# Nanobody substitutions against a DUF7662 domain-containing protein

The target is a DUF7662 domain-containing protein from a Dehalococcoidia bacterium.

Target sequence: MEINCLVCGKAIEIPQFIDTDNYDGQINCPACKSLLQVRLFGSKLRRYEVVERGAVAAESNPGQVVGGEIDVESIARYNPLRDYLATYRAAQLNMTFEHIEHIIEAKLETAAYTFKSWWENDRENPQAIAWLEAGWEVEDVDMQRRGVVFKRAKTRQPHS

Starting nanobody, numbered sequentially rather than by an antibody scheme: QVQLQESGGGSVQPGGSLTLSCAASGYTSGIVEMGWFRQAPGKENEGVAAISLITGVKTYADSVKGRFTISRDNAKDTVYLRMNSLKPEDTAIYYCASVLEEDLEKHEFQYWGQGTQVTVSS

A model of the two together, with the target as the first chain:
């Protein structure tokens, strides 16, 4: 697995001892010696930011946003939803918030009941990672009836 | 149990900026979400923004998205609402609110501050 350094742009080969299915930690760029925070889940890069610029890097920080971190436990919280959606072959699936809570065996955050934007297809949101990785997108949400409409992502074709 | 203290309200002209603060005290270790709500004269209370203290996820009402930013200072149990490009329709009493983990099943913010007035007028 390779990633591009956020500071110098050179490819970084992820070390073989790193479990790309479940990793949250720091790696050094071998070229510029910058320290990078990396979160890997399911062999995908979930969060990637500069911790410390190396002495070799001459360029300014590439406008990195410093916000809250998404950790593996936050993503894993929604794995049952991801797995449920991955088994469905229909073009569309309607679910209630309570049905989703039953699937994940936990209560949704209160923001899910309060803010429509909680349901956005933003890969920085752990809940959105679950349905996006399963090949689904939220098409619509009804906050009054507490229901969400999932549809298959445009770039993913139904399997046989 | 949980006490919330808002500050930073005031009057500004349209297009102006203002930052609200909310400090939590008391039983803060159980707080899992914090947010901002507002109530304009003659209108229903509406959610403005929220942040999860578990996941860091930020959410916004459509009417403020791109203009308002919620953020958190973990060291001080404090959340902020930075409001840019303010409009007369943003005039309201702004309330800080929080949720304890044990109250998640209620699907509502449970603990509220006293509110702080924001007025946007020419």
């Amino acid at each position: 697995m390779e990633i591009n350094c956020l500071v110098c742009g050179k490819a970084i080969e992820i070390p073989q001892f790193i479990d790309t299915d479940n990793y949250d930690g720091q790696i050094n760029c071998p070229a510029c010696k910058s320290l990078l925070q990396v979160r890997l889940f399911g062999s995908k890069l979930r969060r990637y930011e500069v911790v410390e610029r190396g002495a070799v890097a001459a360029e300014s920080n590439p406008g990195q946003v410093v916000g809250g971190e998404i950790d593996v436990e936050s993503i894993a919280r929604y794995n049952p939803l991801r797995d449920y959606l991955a088994t469905y072959r229909a073009a569309q699936l309607n679910m209630t918030f309570e049905h989703i809570e039953h699937i994940i065996e936990a209560k949704l955050e209160t923001a899910a009941y309060t803010f429509k934007s909680w349901w956005e297809n933003d890969r920085e949101n752990p809940q959105a990672i679950a349905w996006l990785e399963a090949g689904w997108e939220v098409e619509d949400v009804d906050m009054q009836r507490r229901g969400v409409v999932f549809k298959r992502a445009k770039t993913r074709q139904p399997h046989s | 149990q949980v006490q919330l203290q808002e500050s930073g309200g005031g009057s500004v002209q349209p297009g102006g900026s203002l930052t609200l603060s909310c400090a939590a005290s008391g039983y803060t270790s159980g707080i899992v979400e914090m947010g901002w709500f507002r109530q304009a004269p003659g209108k229903e209370n509406e959610g403005v923004a929220a942040i999860s203290l578990i996941t860091g996820v930020k959410t916004y009402a459509d009417s403020v998205k791109g203009r308002f930013t919620i953020s958190r200072d973990n060291a001080k149990d404090t959340v902020y609402l930075r409001m840019n490009s303010l409009k007369p329709e943003d005039t309201a009493i702004y309330y800080c609110a929080s949720v304890l983990e044990e109250d998640l099943e209620k699907h509502e913010f449970q603990y509220w501050g006293q509110g702080t007035q924001v007025t946007v007028s020419s």

Every structure and binding effect described here is computed, not measured.

## CDR2 and the surface around target Glu109

Round 1 makes Ser52Thr and Phe109His in the binder, and the pair ranks lower than the start, which remains the template. Thr52 touches target Glu109 but lacks serine's hydrogen bond to it. His109 still meets target Thr110, with a more polar ring. The pose shifts, and either substitution could be responsible.

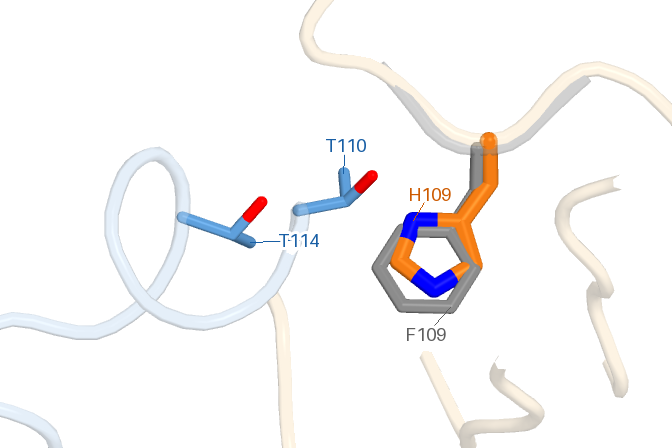
Phe109His beside target Thr110 and Thr114, with the old side chain gray, the new one orange and target residues blue. Here and below, any dashes link polar atoms that lie close in one sampled model; a bond that most other predictions lack is treated as absent in the text.

In round 2, Thr55Ile with Leu104Met is predicted to improve binding and becomes the template. As the binder resettles, position 55 keeps target Ser74 and exchanges Pro126 and a Glu109 hydrogen bond for contact with Arg77. Binder Ser52 also loses its hydrogen bond, while Thr59 gains target Ala111. Met104, like leucine, lies against target Lys107. Nonpolar packing along the Ser74–Arg77 helix may outweigh the lost bonds, though neither substitution is tested alone.

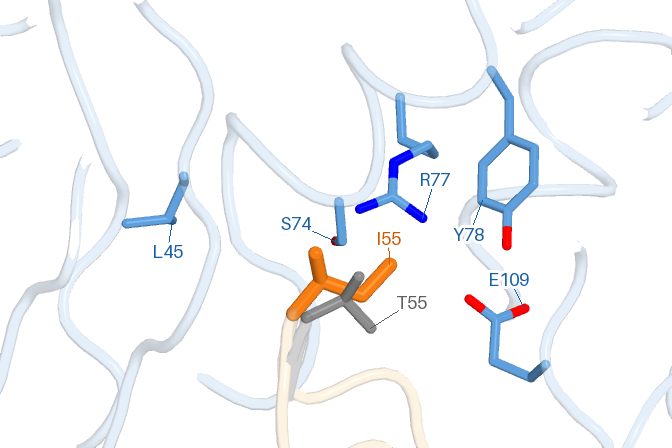
Thr55Ile among target Ser74, Arg77, Tyr78 and Glu109.

Round 3, Ala50Arg plus Val57Ile, is inferior by the score. Arg50 keeps alanine's contact with target Phe115 and adds Ala111 and a Glu109 salt bridge. Ile57 meets target Ile70 and Pro126, where valine made only glancing contacts. However, the shifted pose brings binder Glu33 near the like-charged target Glu109 and breaks the salt bridge from binder Lys65 to target Asp122, possibly outweighing those additions.

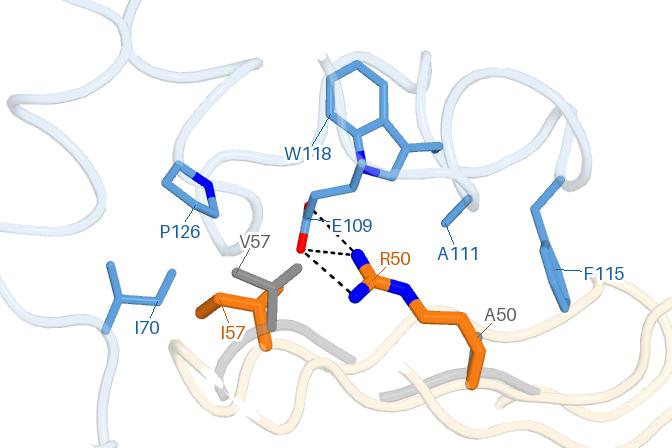
Ala50Arg and Val57Ile with target Ile70, Glu109, Phe115 and Pro126.

Round 4 combines Ile55Thr with His107Gly and ranks far lower. Binder Thr55 and Ser52 recover their hydrogen bonds to target Glu109, at the expense of packing against Arg77. Glycine removes the ring that rested on target Tyr113 and Arg146 and probably loosens CDR3, so both loops may contribute.

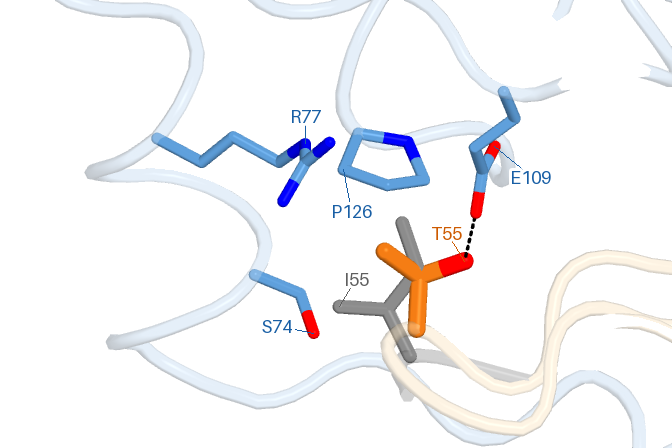
Ile55Thr near target Ser74, Arg77, Glu109 and Pro126.

Glu33Tyr and Phe109Gln, in round 5, are predicted to impair binding severely. The variant cannot be placed reliably, so only the old contacts offer clues. Binder Glu33 hydrogen-bonds to the backbone of target Thr110 and Ala111, at the start of a helix, where a carboxylate is generally welcome. Binder Phe109 covers target Thr110 and Thr114. Neither replacement preserves that chemistry.

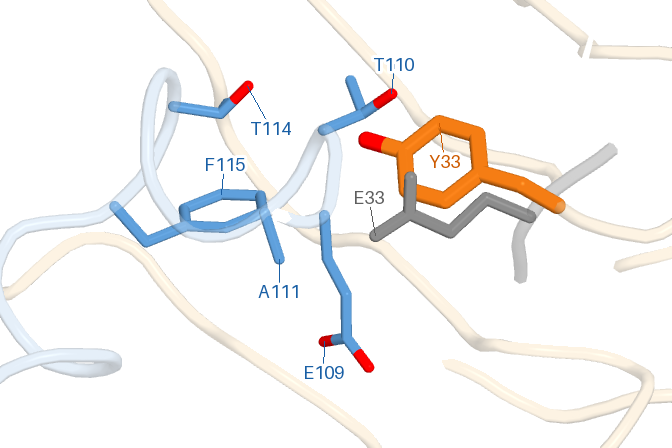
Glu33Tyr with target Glu109, Thr110 and Ala111.

## The CDR2 tip and the target helix carrying Arg77

Round 6 tries Ile55Tyr and Lys58Asp, which together rank lower. Tyr55 stays against target Arg77 and makes a backbone hydrogen bond with Ser74. Position 58 remains peripheral, grazing target Asn125 instead of Glu69. These contacts do not explain the decline.

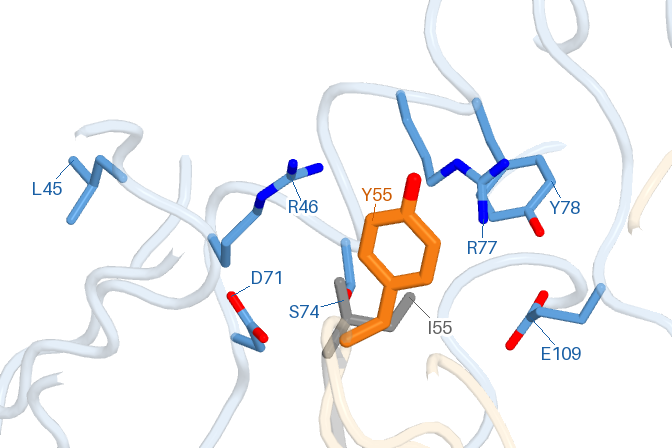
Ile55Tyr beside target Ser74, Arg77 and Tyr78.

With Ile54Phe and Ile55Met, round 7 is inferior by the score. Phe54 reaches target Arg46, whereas isoleucine only brushed Arg77, and Met55 retains target Ser74 and Arg77. Binder Ser52 regains its hydrogen bond, but Thr59 leaves target Ala111. The added contacts may come at the cost of fit elsewhere.

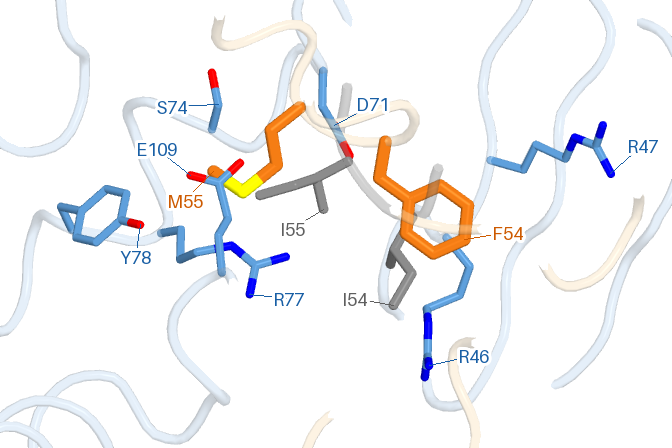
Ile54Phe and Ile55Met facing target Arg46, Ser74 and Arg77.

Round 8 introduces Ile54Asp and Ile55Thr and is predicted to impair binding. Despite nearby target arginines, Asp54 finds no lasting partner. Thr55 only skims the helix that isoleucine rested against, and binder Thr59 loses target Ala111 as the pose moves. Looser packing at the tip is a plausible cause.

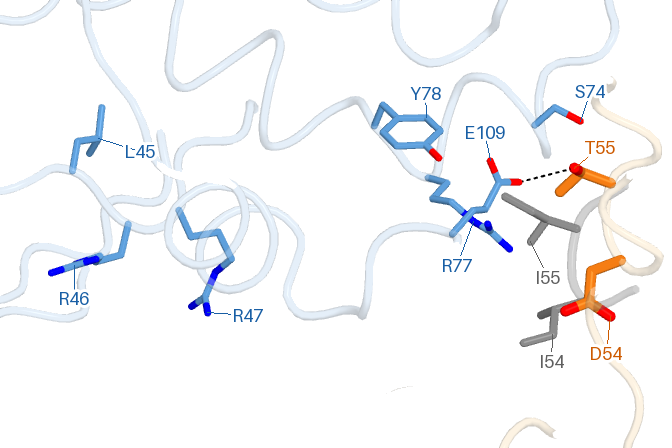
Ile54Asp and Ile55Thr near target Arg46, Arg47, Ser74 and Arg77.

Ile55Leu and Phe109Asn put round 9 far below the template. In a shifted pose, Leu55 keeps target Ser74 but trades Arg77 for Glu109. Binder Asn109 hardly reaches target Thr110 and gives up Thr114. A small amide probably cannot cover those threonine methyl groups as a phenyl ring can, although leucine may share the blame.

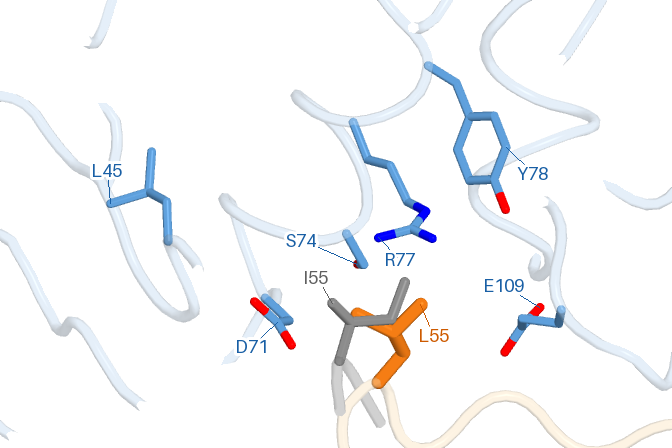
Ile55Leu among target Ser74, Arg77 and Glu109.

## Around target Tyr113 and Phe115

Round 10, Ala50Met with Ile54Leu, is far inferior by the score. Met50 adds target Ala111 to the existing Phe115 contact, and Leu54 loses only a faint touch on target Arg77. The contacts leave so large a drop unexplained.

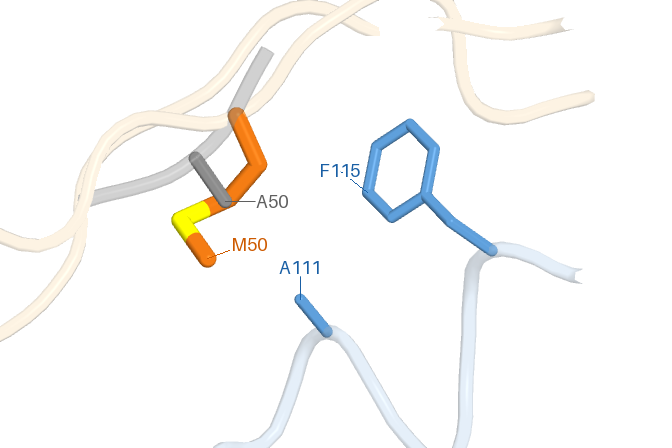
Ala50Met against target Ala111 and Phe115.

In round 11, Val57Thr and His107Phe rank far lower. Thr57 gains a hydrogen bond to target Glu109 and firmer contact with Pro126, while Phe107 keeps target Tyr113 and Arg146. No lost contact accounts for this; histidine's polarity may matter, or burying a hydroxyl at 57 may be costly.

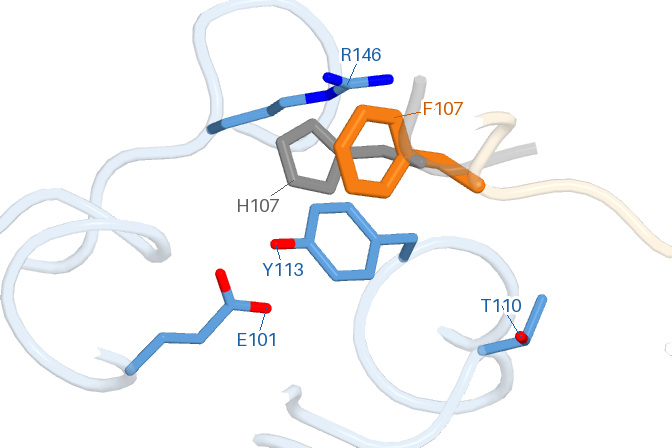
His107Phe beside target Glu101, Tyr113 and Arg146.

Round 12 pairs Ala50Phe with Lys106Asp and is predicted to impair binding greatly. Phe50 spreads from target Phe115 onto Glu109 and Ala111, the pose moves, and binder Thr59 loses its Ala111 contact. Asp106 lacks even lysine's slight contact with target Arg146. Arginine, methionine and phenylalanine at 50 all accompany declines, suggesting limited room there.

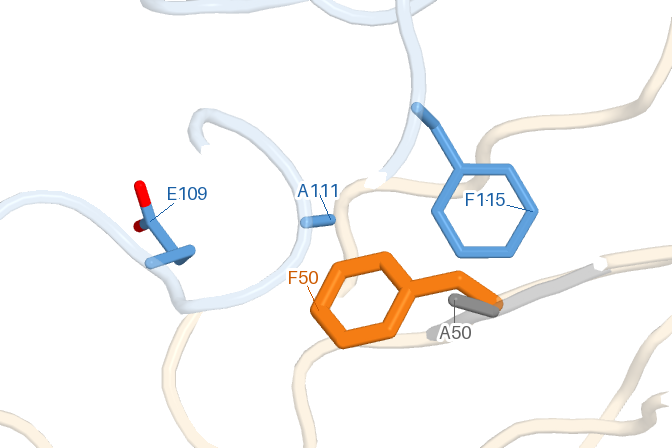
Ala50Phe with target Glu109, Ala111 and Phe115.

## CDR3 and neighboring loops near target Lys107 and Thr110

Round 13 pairs Ile54Thr with Met104Glu, ranks higher and becomes the template. Thr54 grazes target Glu73 instead of Arg77. Glu104 touches target Lys107 less than methionine did, and binder Lys65 loses its salt bridge to target Asp122. The contacts do not explain the gain. Polar residues may suit these edge positions, and Glu104 may attract Lys107 from a distance.

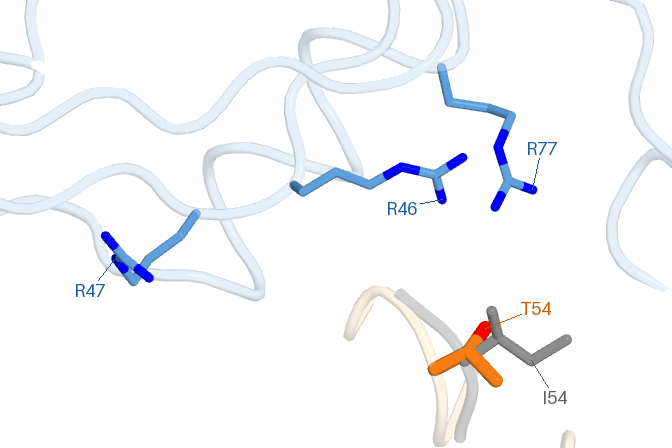
Ile54Thr near target Arg46, Arg47 and Arg77.

Ile55Thr with Glu105Ser, in round 14, is far inferior by the score to this new template. Ile55 lay against target Glu73, Ser74 and Arg77, whereas threonine makes only marginal contact. Ser105 gives up glutamate's salt bridge and packing with target Lys107. The pose shifts, plausibly because separate footholds weaken together.

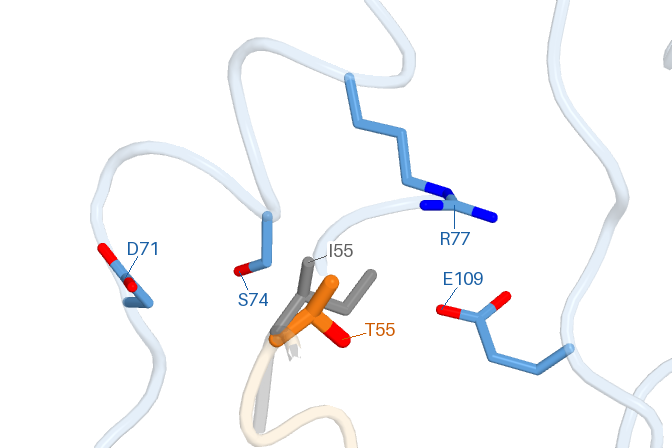
Ile55Thr beside target Asp71, Ser74, Arg77 and Glu109.

Round 15 makes Ser52Gly and Glu108Asp and ranks far lower. Gly52 loses a slight contact with target Glu109, while Asp108, like glutamate, only brushes the Thr110 region. The pose moves and binder Phe37 leaves target Thr114, so the cause may be indirect, perhaps altered loop shape.

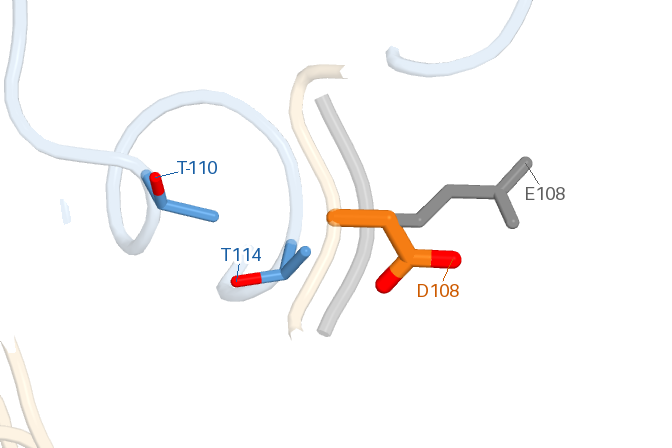
Glu108Asp near target Thr110 and Thr114.

In round 16, Glu33Asp and Gly56Tyr are predicted to impair binding. The shorter Asp33 still hydrogen-bonds to target Thr110 but misses the Ala111 backbone. Tyr56 gains a hydrogen bond to target Glu69 and contact with Asp71, where glycine merely skimmed Ile70. Binder Phe37 loses target Thr114 in the shifted pose, suggesting that gains at the rim do not repay losses at the center.

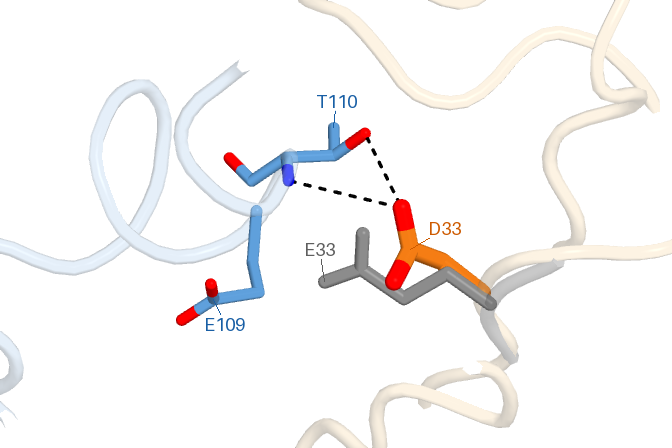
Glu33Asp beside target Glu109 and Thr110.

## The whole interface

The best design is the round 13 template, carrying Ile54Thr, Thr55Ile and Leu104Glu, and it ranks higher than the start.

Final sequence: QVQLQESGGGSVQPGGSLTLSCAASGYTSGIVEMGWFRQAPGKENEGVAAISLTIGVKTYADSVKGRFTISRDNAKDTVYLRMNSLKPEDTAIYYCASVLEEDEEKHEFQYWGQGTQVTVSS

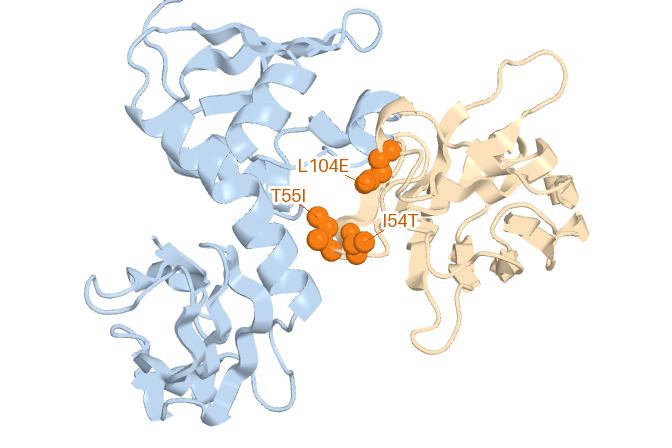
The final complex, with the target pale blue, the binder pale orange and side chains that differ from the start as orange spheres.

Because substitutions come in pairs, individual preferences are inferences. The predictions favor a binder with Glu33 long enough to reach the backbone of target Thr110 and Ala111, an aromatic Phe109 over target Thr110 and Thr114, and a small Ala50 against target Phe115. They also favor branched, nonpolar Ile55 on the target's Arg77 helix, acidic Glu105 opposite target Lys107, and His107 against target Tyr113 and Arg146. Binder Phe37, Thr59, Tyr60, Lys65 and Val99 add contacts but are never varied.

The predictions disfavor enlarging binder position 50, shortening 33 or 105, making 55 or 109 polar, and placing glycine at 52 or 107. Polar side chains appear better accommodated at the edges, as with Thr54 and Glu104 together.